Interviewer: The target is an alpha/beta hydrolase from Actinomycetes, and the site mixes exposed hydrophobic side chains with polar groups and bare backbone. How does a nanobody cover the greasy parts without stranding the polar ones away from water?

Designer: That takes matching both shape and hydrogen bonding. All structures and binding effects here are computed predictions, not measurements.

Interviewer: Numbering runs sequentially along each chain, with no antibody scheme.

The target sequence: MVSGNPTIVLVHGAFADGSGFNAVAKRLVADGHPVVAAPNPLRGLAFDAAQVRALLDSIEGPIVLVGHSYGGAVISTAAAGNTKVKALVYLAAFVPETGESAQALVEKFPGSTVGESLKPVPLPDGQVDLYIDPKVFHPHFAADVSAEEAAFYSITQRPATGAALGEPATGPQAWHTIPNYNLISGADRIIPPATQEFMAQRSGAKTQVVEGASHMVFVSRPGAAVGLIETAVREQTSIR

The starting nanobody: EVQLVESGGGLVQAGGSLRLSCVASGISLKHSILAWYRQPPGNERDWVATIMGRGTNYADSVKGRFTVSRDNAKNTLYLQMNSLEPEDTATYYCWDYNRPIWGQGTLVTVSS

The first variant is Ile33Phe/Gly55Asp. The binder's Ile33, in CDR1, rests against target Gln103 and Leu165, while Gly55, in CDR2, grazes Gly115 and Glu116. What happens?

Designer: Predicted affinity decreases sharply, and no reliable bound arrangement emerges. The phenyl ring may be too bulky, or the aspartate may repel target Glu116, but their effects cannot be separated.

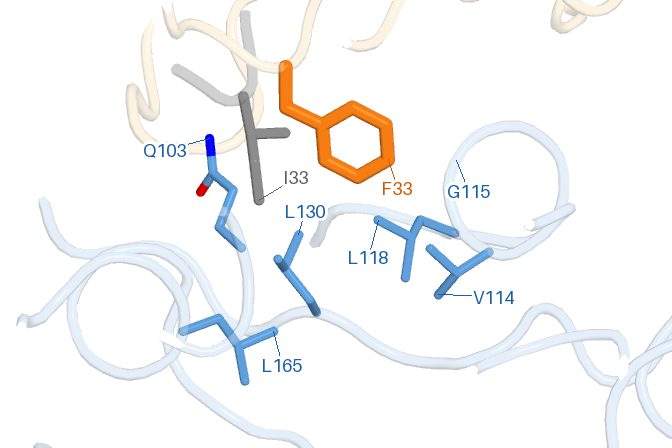
Ile33Phe near target Gln103, Leu130 and Leu165, with the old side chain gray, the new one orange and target residues blue. Here and below, any dashes link polar atoms that lie close in one sampled model; the description keeps to bonds found in a majority of the models.

Interviewer: What about Asn57Lys? This CDR2 asparagine lies against target Glu116 and hydrogen-bonds to the Leu118 backbone.

Designer: Predicted affinity is essentially unchanged, so the starting design remains the current lead. Lysine keeps those contacts and adds a salt bridge to target Asp133. An exposed ion pair may barely repay the cost of shedding water and ordering a long side chain.

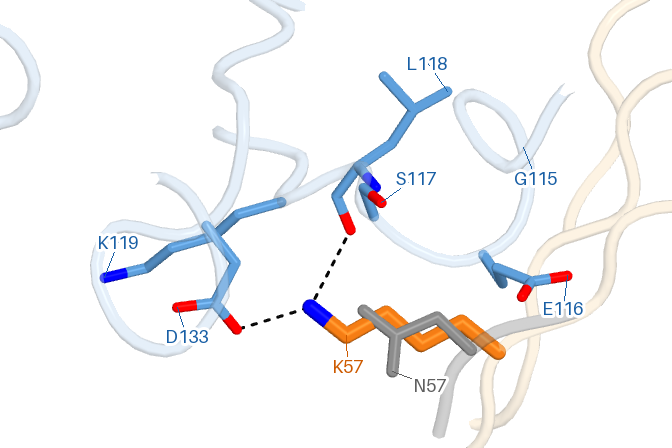
Asn57Lys with target Glu116, Leu118 and Asp133.

Interviewer: In CDR3, Tyr97 sits against target Pro120, Val128 and Leu130. How does Tyr97Trp fare?

Designer: It brings a large predicted loss. Tryptophan touches the same residues, so the contacts alone don't explain it. Perhaps the larger ring system fits this hydrophobic patch only with strain.

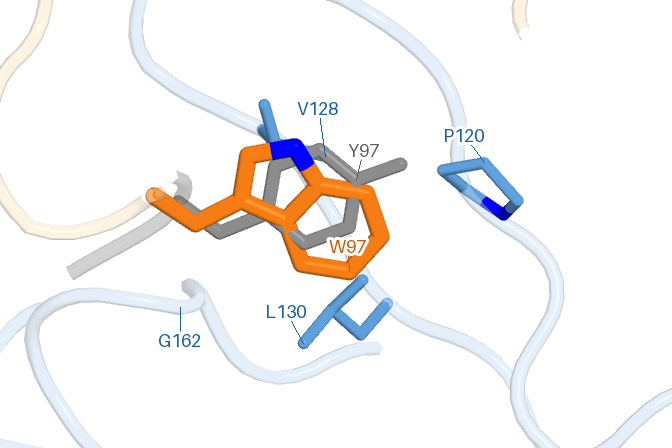
Tyr97Trp with target Pro120, Val128 and Leu130.

Interviewer: Take Lys30Arg/Asn98Thr. Lys30, in CDR1, only brushes target Glu107. Asn98, in CDR3, hydrogen-bonds to Gln103 and the Gly162 backbone and lies against Gly166.

Designer: The pair is predicted to improve binding and becomes the current lead. Arg30 still only brushes Glu107, and Thr98 keeps the Gly166 contact without those hydrogen bonds. Elsewhere, binder Ile33 reaches target Leu130, Met52 reaches Leu118, and Arg54 bonds to the Glu107 backbone, though His31 loses its bond to Gln103. The interface may settle better overall, but neither substitution can take sole credit.

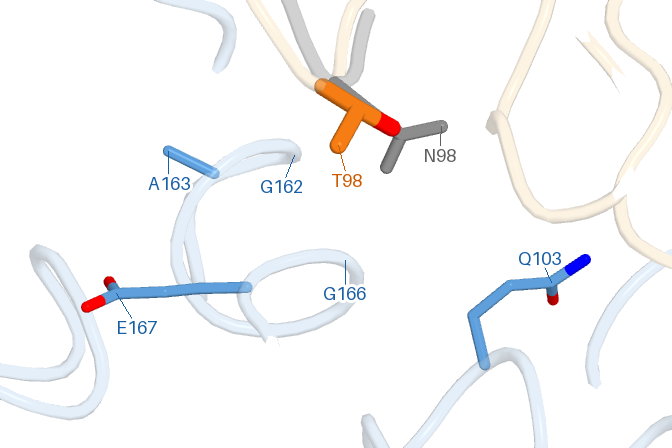
Asn98Thr with target Gln103, Gly162 and Gly166.

Interviewer: Gly53Gln/Gly55Ala puts side chains on CDR2 glycines. Gly53 has glancing contact with target Gln103 and Glu107, and Gly55 with Gly115 and Glu116.

Designer: That is computed to be unfavorable. Gln53 meets target Gln103 and Ala104, Ala55 meets Gly115, and both bond to Glu107 through their backbones. However, binder His31 loses its bond to Glu107, and Ile33 leaves Leu130. The new contacts may come at the expense of CDR1.

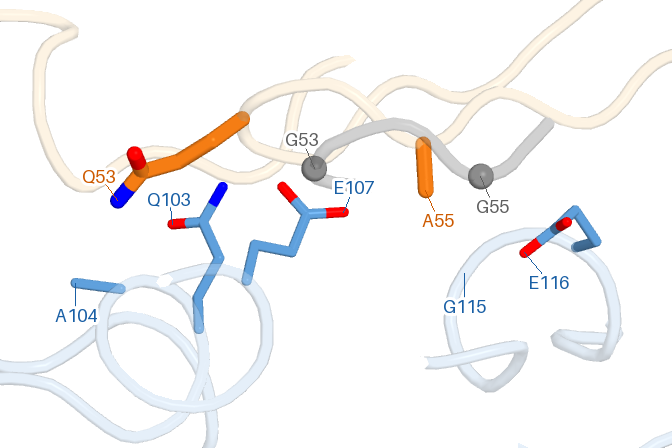
Gly53Gln/Gly55Ala with target Gln103, Ala104, Glu107 and Gly115.

Interviewer: What does Tyr97Ser do, replacing the ring that lies on target Pro120, Val128 and Leu130?

Designer: Predicted affinity drops steeply. Serine touches only target Gly162, and the binder's Trp47 and Trp95 lose contact with Lys119 and Pro122, respectively. A small polar side chain presumably leaves the hydrophobic patch uncovered.

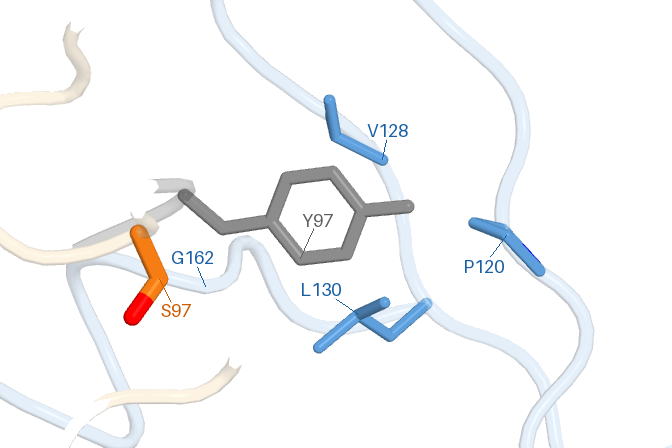
Tyr97Ser with target Pro120, Val128, Leu130 and Gly162.

Interviewer: Thr50, in CDR2, scarcely reaches target Pro120. What comes of Thr50Leu?

Designer: A predicted gain, and it joins Arg30 and Thr98 in the current lead. Leucine nestles against target Leu118 and Pro120, probably burying nonpolar surface that the shorter, more polar threonine cannot. CDR1 also rearranges: the Arg30 backbone bonds to target Gln103, and His31 trades Ala104 and Glu107 for a hydrogen bond and packing with Ser101.

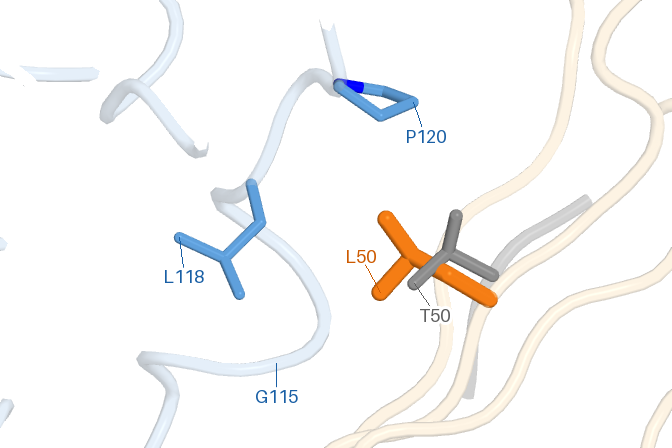
Thr50Leu with target Leu118 and Pro120.

Interviewer: Consider Gly55Met/Tyr97Leu. Gly55 skims target Gly115 and Glu116, while Tyr97 covers Pro120, Val128 and Leu130.

Designer: Together they are predicted to impair binding. Met55 spreads along the target from Ser112 to Glu116, but Leu97 holds only Val128, and the CDR1 links to Ser101 and Gln103 disappear. Methionine's added surface apparently cannot make up for what is lost.

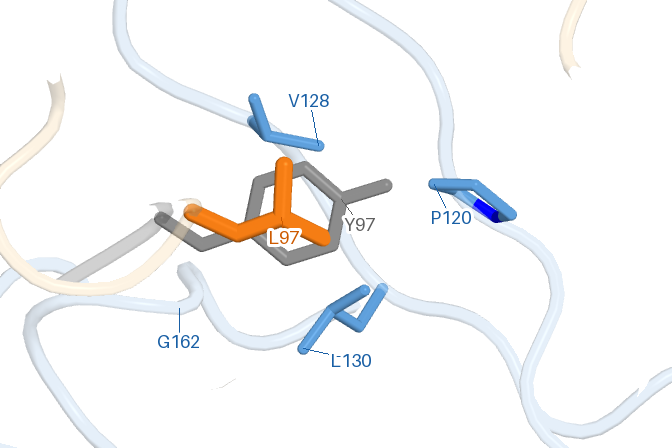
Tyr97Leu with target Pro120, Val128 and Leu130.

Interviewer: In the current lead, Thr98 hydrogen-bonds to the backbone of target Gly162 and rests on Gly166. How about Thr98Ile?

Designer: It is computed to be strongly unfavorable. Isoleucine keeps the Gly166 contact but has no hydroxyl for Gly162. The CDR1 links to Ser101 and Gln103 vanish too, although binder Asp60 gains a salt bridge to target Lys135. This close to the target backbone, a compact polar group probably fits better than extra hydrocarbon.

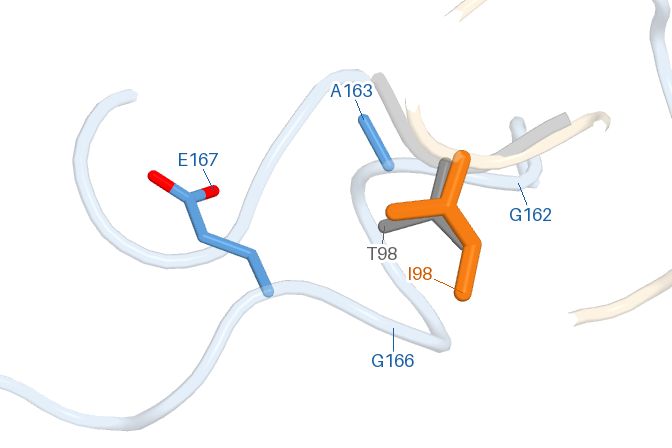
Thr98Ile with target Gly162, Ala163 and Gly166.

Interviewer: Asn57Lys/Thr98Asn restores the original residue at 98. Asn57 now bonds to the backbones of target Glu116 and Leu118, and Thr98 to that of Gly162.

Designer: The predicted loss is large. Lys57 keeps its backbone partners and leans on target Leu118 and Pro120. Asn98 touches Gly166 without bonding to Gly162, and CDR1 again lets go of Ser101 and Gln103. Since Asn57Lys alone is computed to be neutral in the starting design, suspicion falls on Asn98, though the background differs.

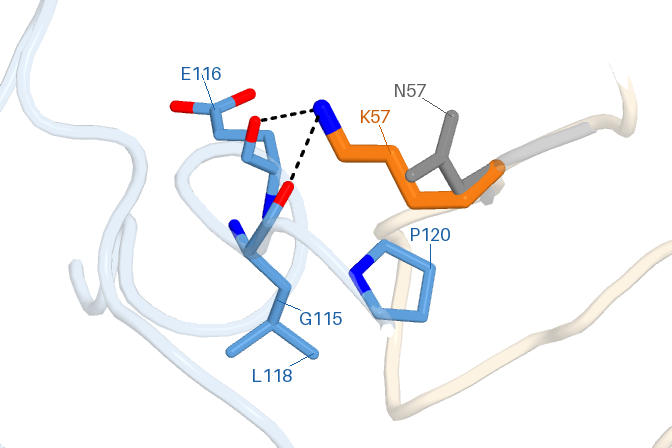
Asn57Lys with target Glu116, Leu118 and Pro120, the old binder overlaid on the new pose.

Interviewer: Arg54Lys/Thr98Ser is chemically conservative. Arg54, in CDR2, bonds to the backbones of target Glu107 and Lys108 and lies against Pro110. Thr98 engages Gly162 and Gly166.

Designer: Predicted affinity decreases. Lys54 makes no lasting contact, Ser98 only skirts target Gly162, Ala163 and Gly166, and the same CDR1 links go. Arginine's guanidinium can bridge backbone carbonyls, and threonine's methyl may help orient its hydroxyl, so either loss could matter.

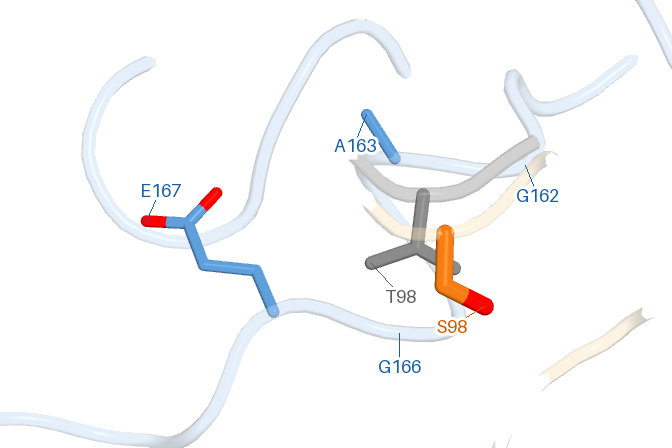
Thr98Ser with target Gly162, Ala163 and Gly166.

Interviewer: Trp95, in CDR3, lies against target Pro122 and Val128. What is the effect of Trp95Gln?

Designer: Predicted binding stays about level, and the current lead is kept. Glutamine makes only faint contact with target Gly126 and Val128, and binder Tyr37 loses Pro122. That packing seems to contribute little, despite tryptophan's size.

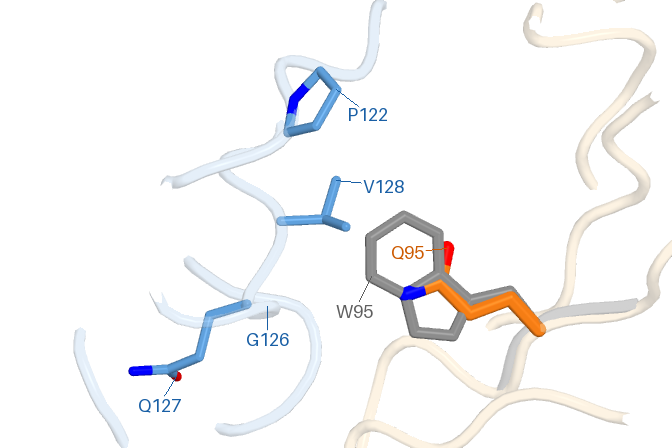
Trp95Gln with target Pro122, Gly126 and Val128.

Interviewer: And Asn57Tyr/Tyr97Asn? It exchanges the residue bonded to the target's Glu116 and Leu118 backbones with the one covering Pro120, Val128 and Leu130.

Designer: The exchange is predicted to impair binding severely. The binder shifts, with Tyr57 bonding to the backbones of target Gly115 and Leu118 and packing against Leu118 and Pro120. Asn97 turns to Gly162 and Ala163. Those polar contacts probably cannot replace the ring at 97, although Tyr57 may share the blame.

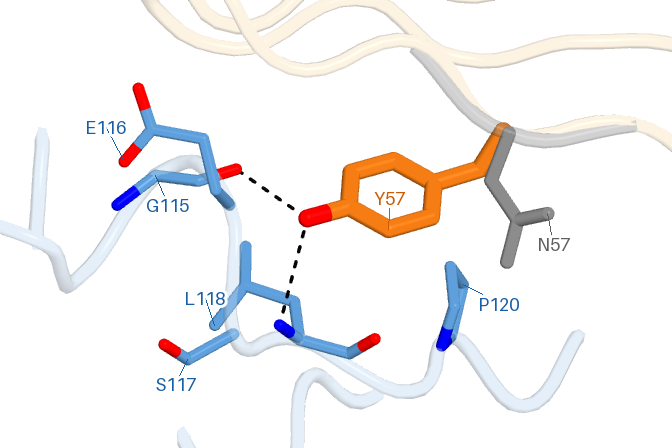
Asn57Tyr with target Gly115, Glu116, Leu118 and Pro120, the old binder superimposed on the new pose.

Interviewer: What about Tyr97Leu by itself, again replacing the ring on target Pro120, Val128 and Leu130?

Designer: It gives a predicted loss, though milder than serine or tryptophan does in earlier backgrounds. Leucine retains only Val128, and the CDR1 links to Ser101 and Gln103 go. This substitution could thus account for the result with Gly55Met/Tyr97Leu. Hydrophobicity seems insufficient without tyrosine's reach and shape.

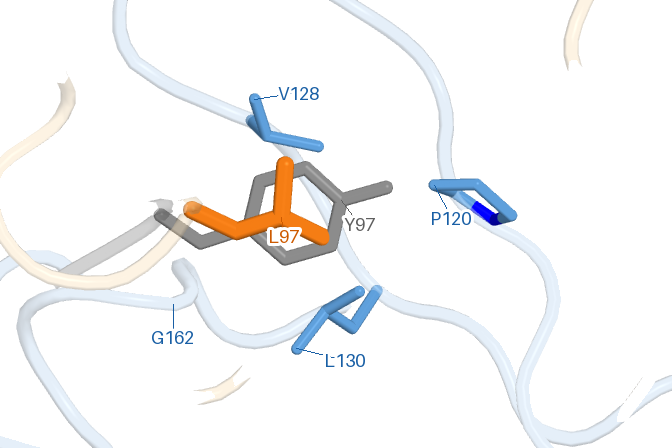
Tyr97Leu alone, with target Pro120, Val128 and Leu130.

Interviewer: Pro100, in CDR3, rests against target Gly126 and Gln127. How does Pro100Ala do?

Designer: There is no appreciable change in predicted affinity, so proline stays. Alanine keeps Gln127 and gives up Gly126, suggesting that neither that contact nor proline's rigidity matters much.

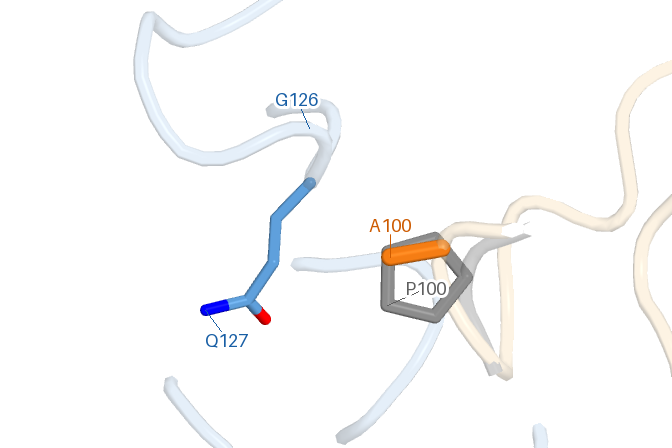
Pro100Ala with target Gly126 and Gln127.

Interviewer: Which design comes out best overall?

Designer: The one carrying Lys30Arg/Thr50Leu/Asn98Thr. It has a confidently modelled interface and a large predicted gain over the start.

Its sequence: EVQLVESGGGLVQAGGSLRLSCVASGISLRHSILAWYRQPPGNERDWVALIMGRGTNYADSVKGRFTVSRDNAKNTLYLQMNSLEPEDTATYYCWDYTRPIWGQGTLVTVSS

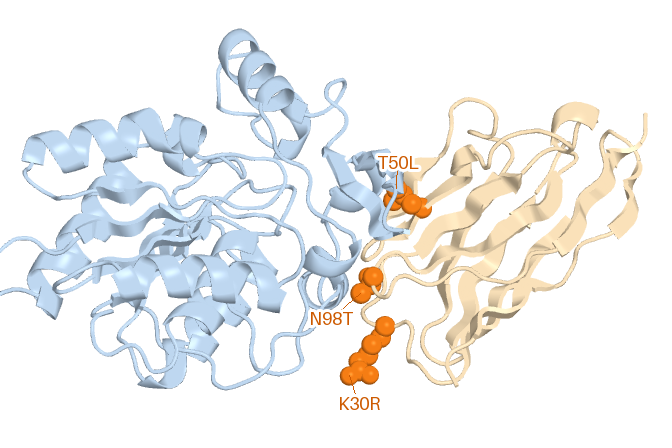
The final complex, with the target pale blue, the binder pale orange and side chains that differ from the start as orange spheres.

Interviewer: So what does this target want from a binder?

Designer: The predictions favor close-fitting cover for the target's Leu118, Pro120, Val128 and Leu130, with tyrosine at binder position 97 and leucine at 50. Ile33 and Met52 extend that cover to target Leu165. Around it, they favor polar groups that meet the target backbone: Thr98 at Gly162, Arg54 at Glu107 and Lys108, and Asn57 at Glu116 and Leu118. Arg30 and His31 add links to target Gln103 and Ser101, though the value of arginine itself is never isolated.

Positions 95 and 100 tolerate the smaller residues tried, and 57 accepts lysine in the starting design. The predictions argue against enlarging or shrinking Tyr97 and against replacing Thr98, especially with isoleucine. Filling in Gly53 or Gly55 and enlarging Ile33 also look unpromising, although that evidence comes only from paired substitutions. Extra contacts bring no dependable predicted gain when they displace ones that already fit.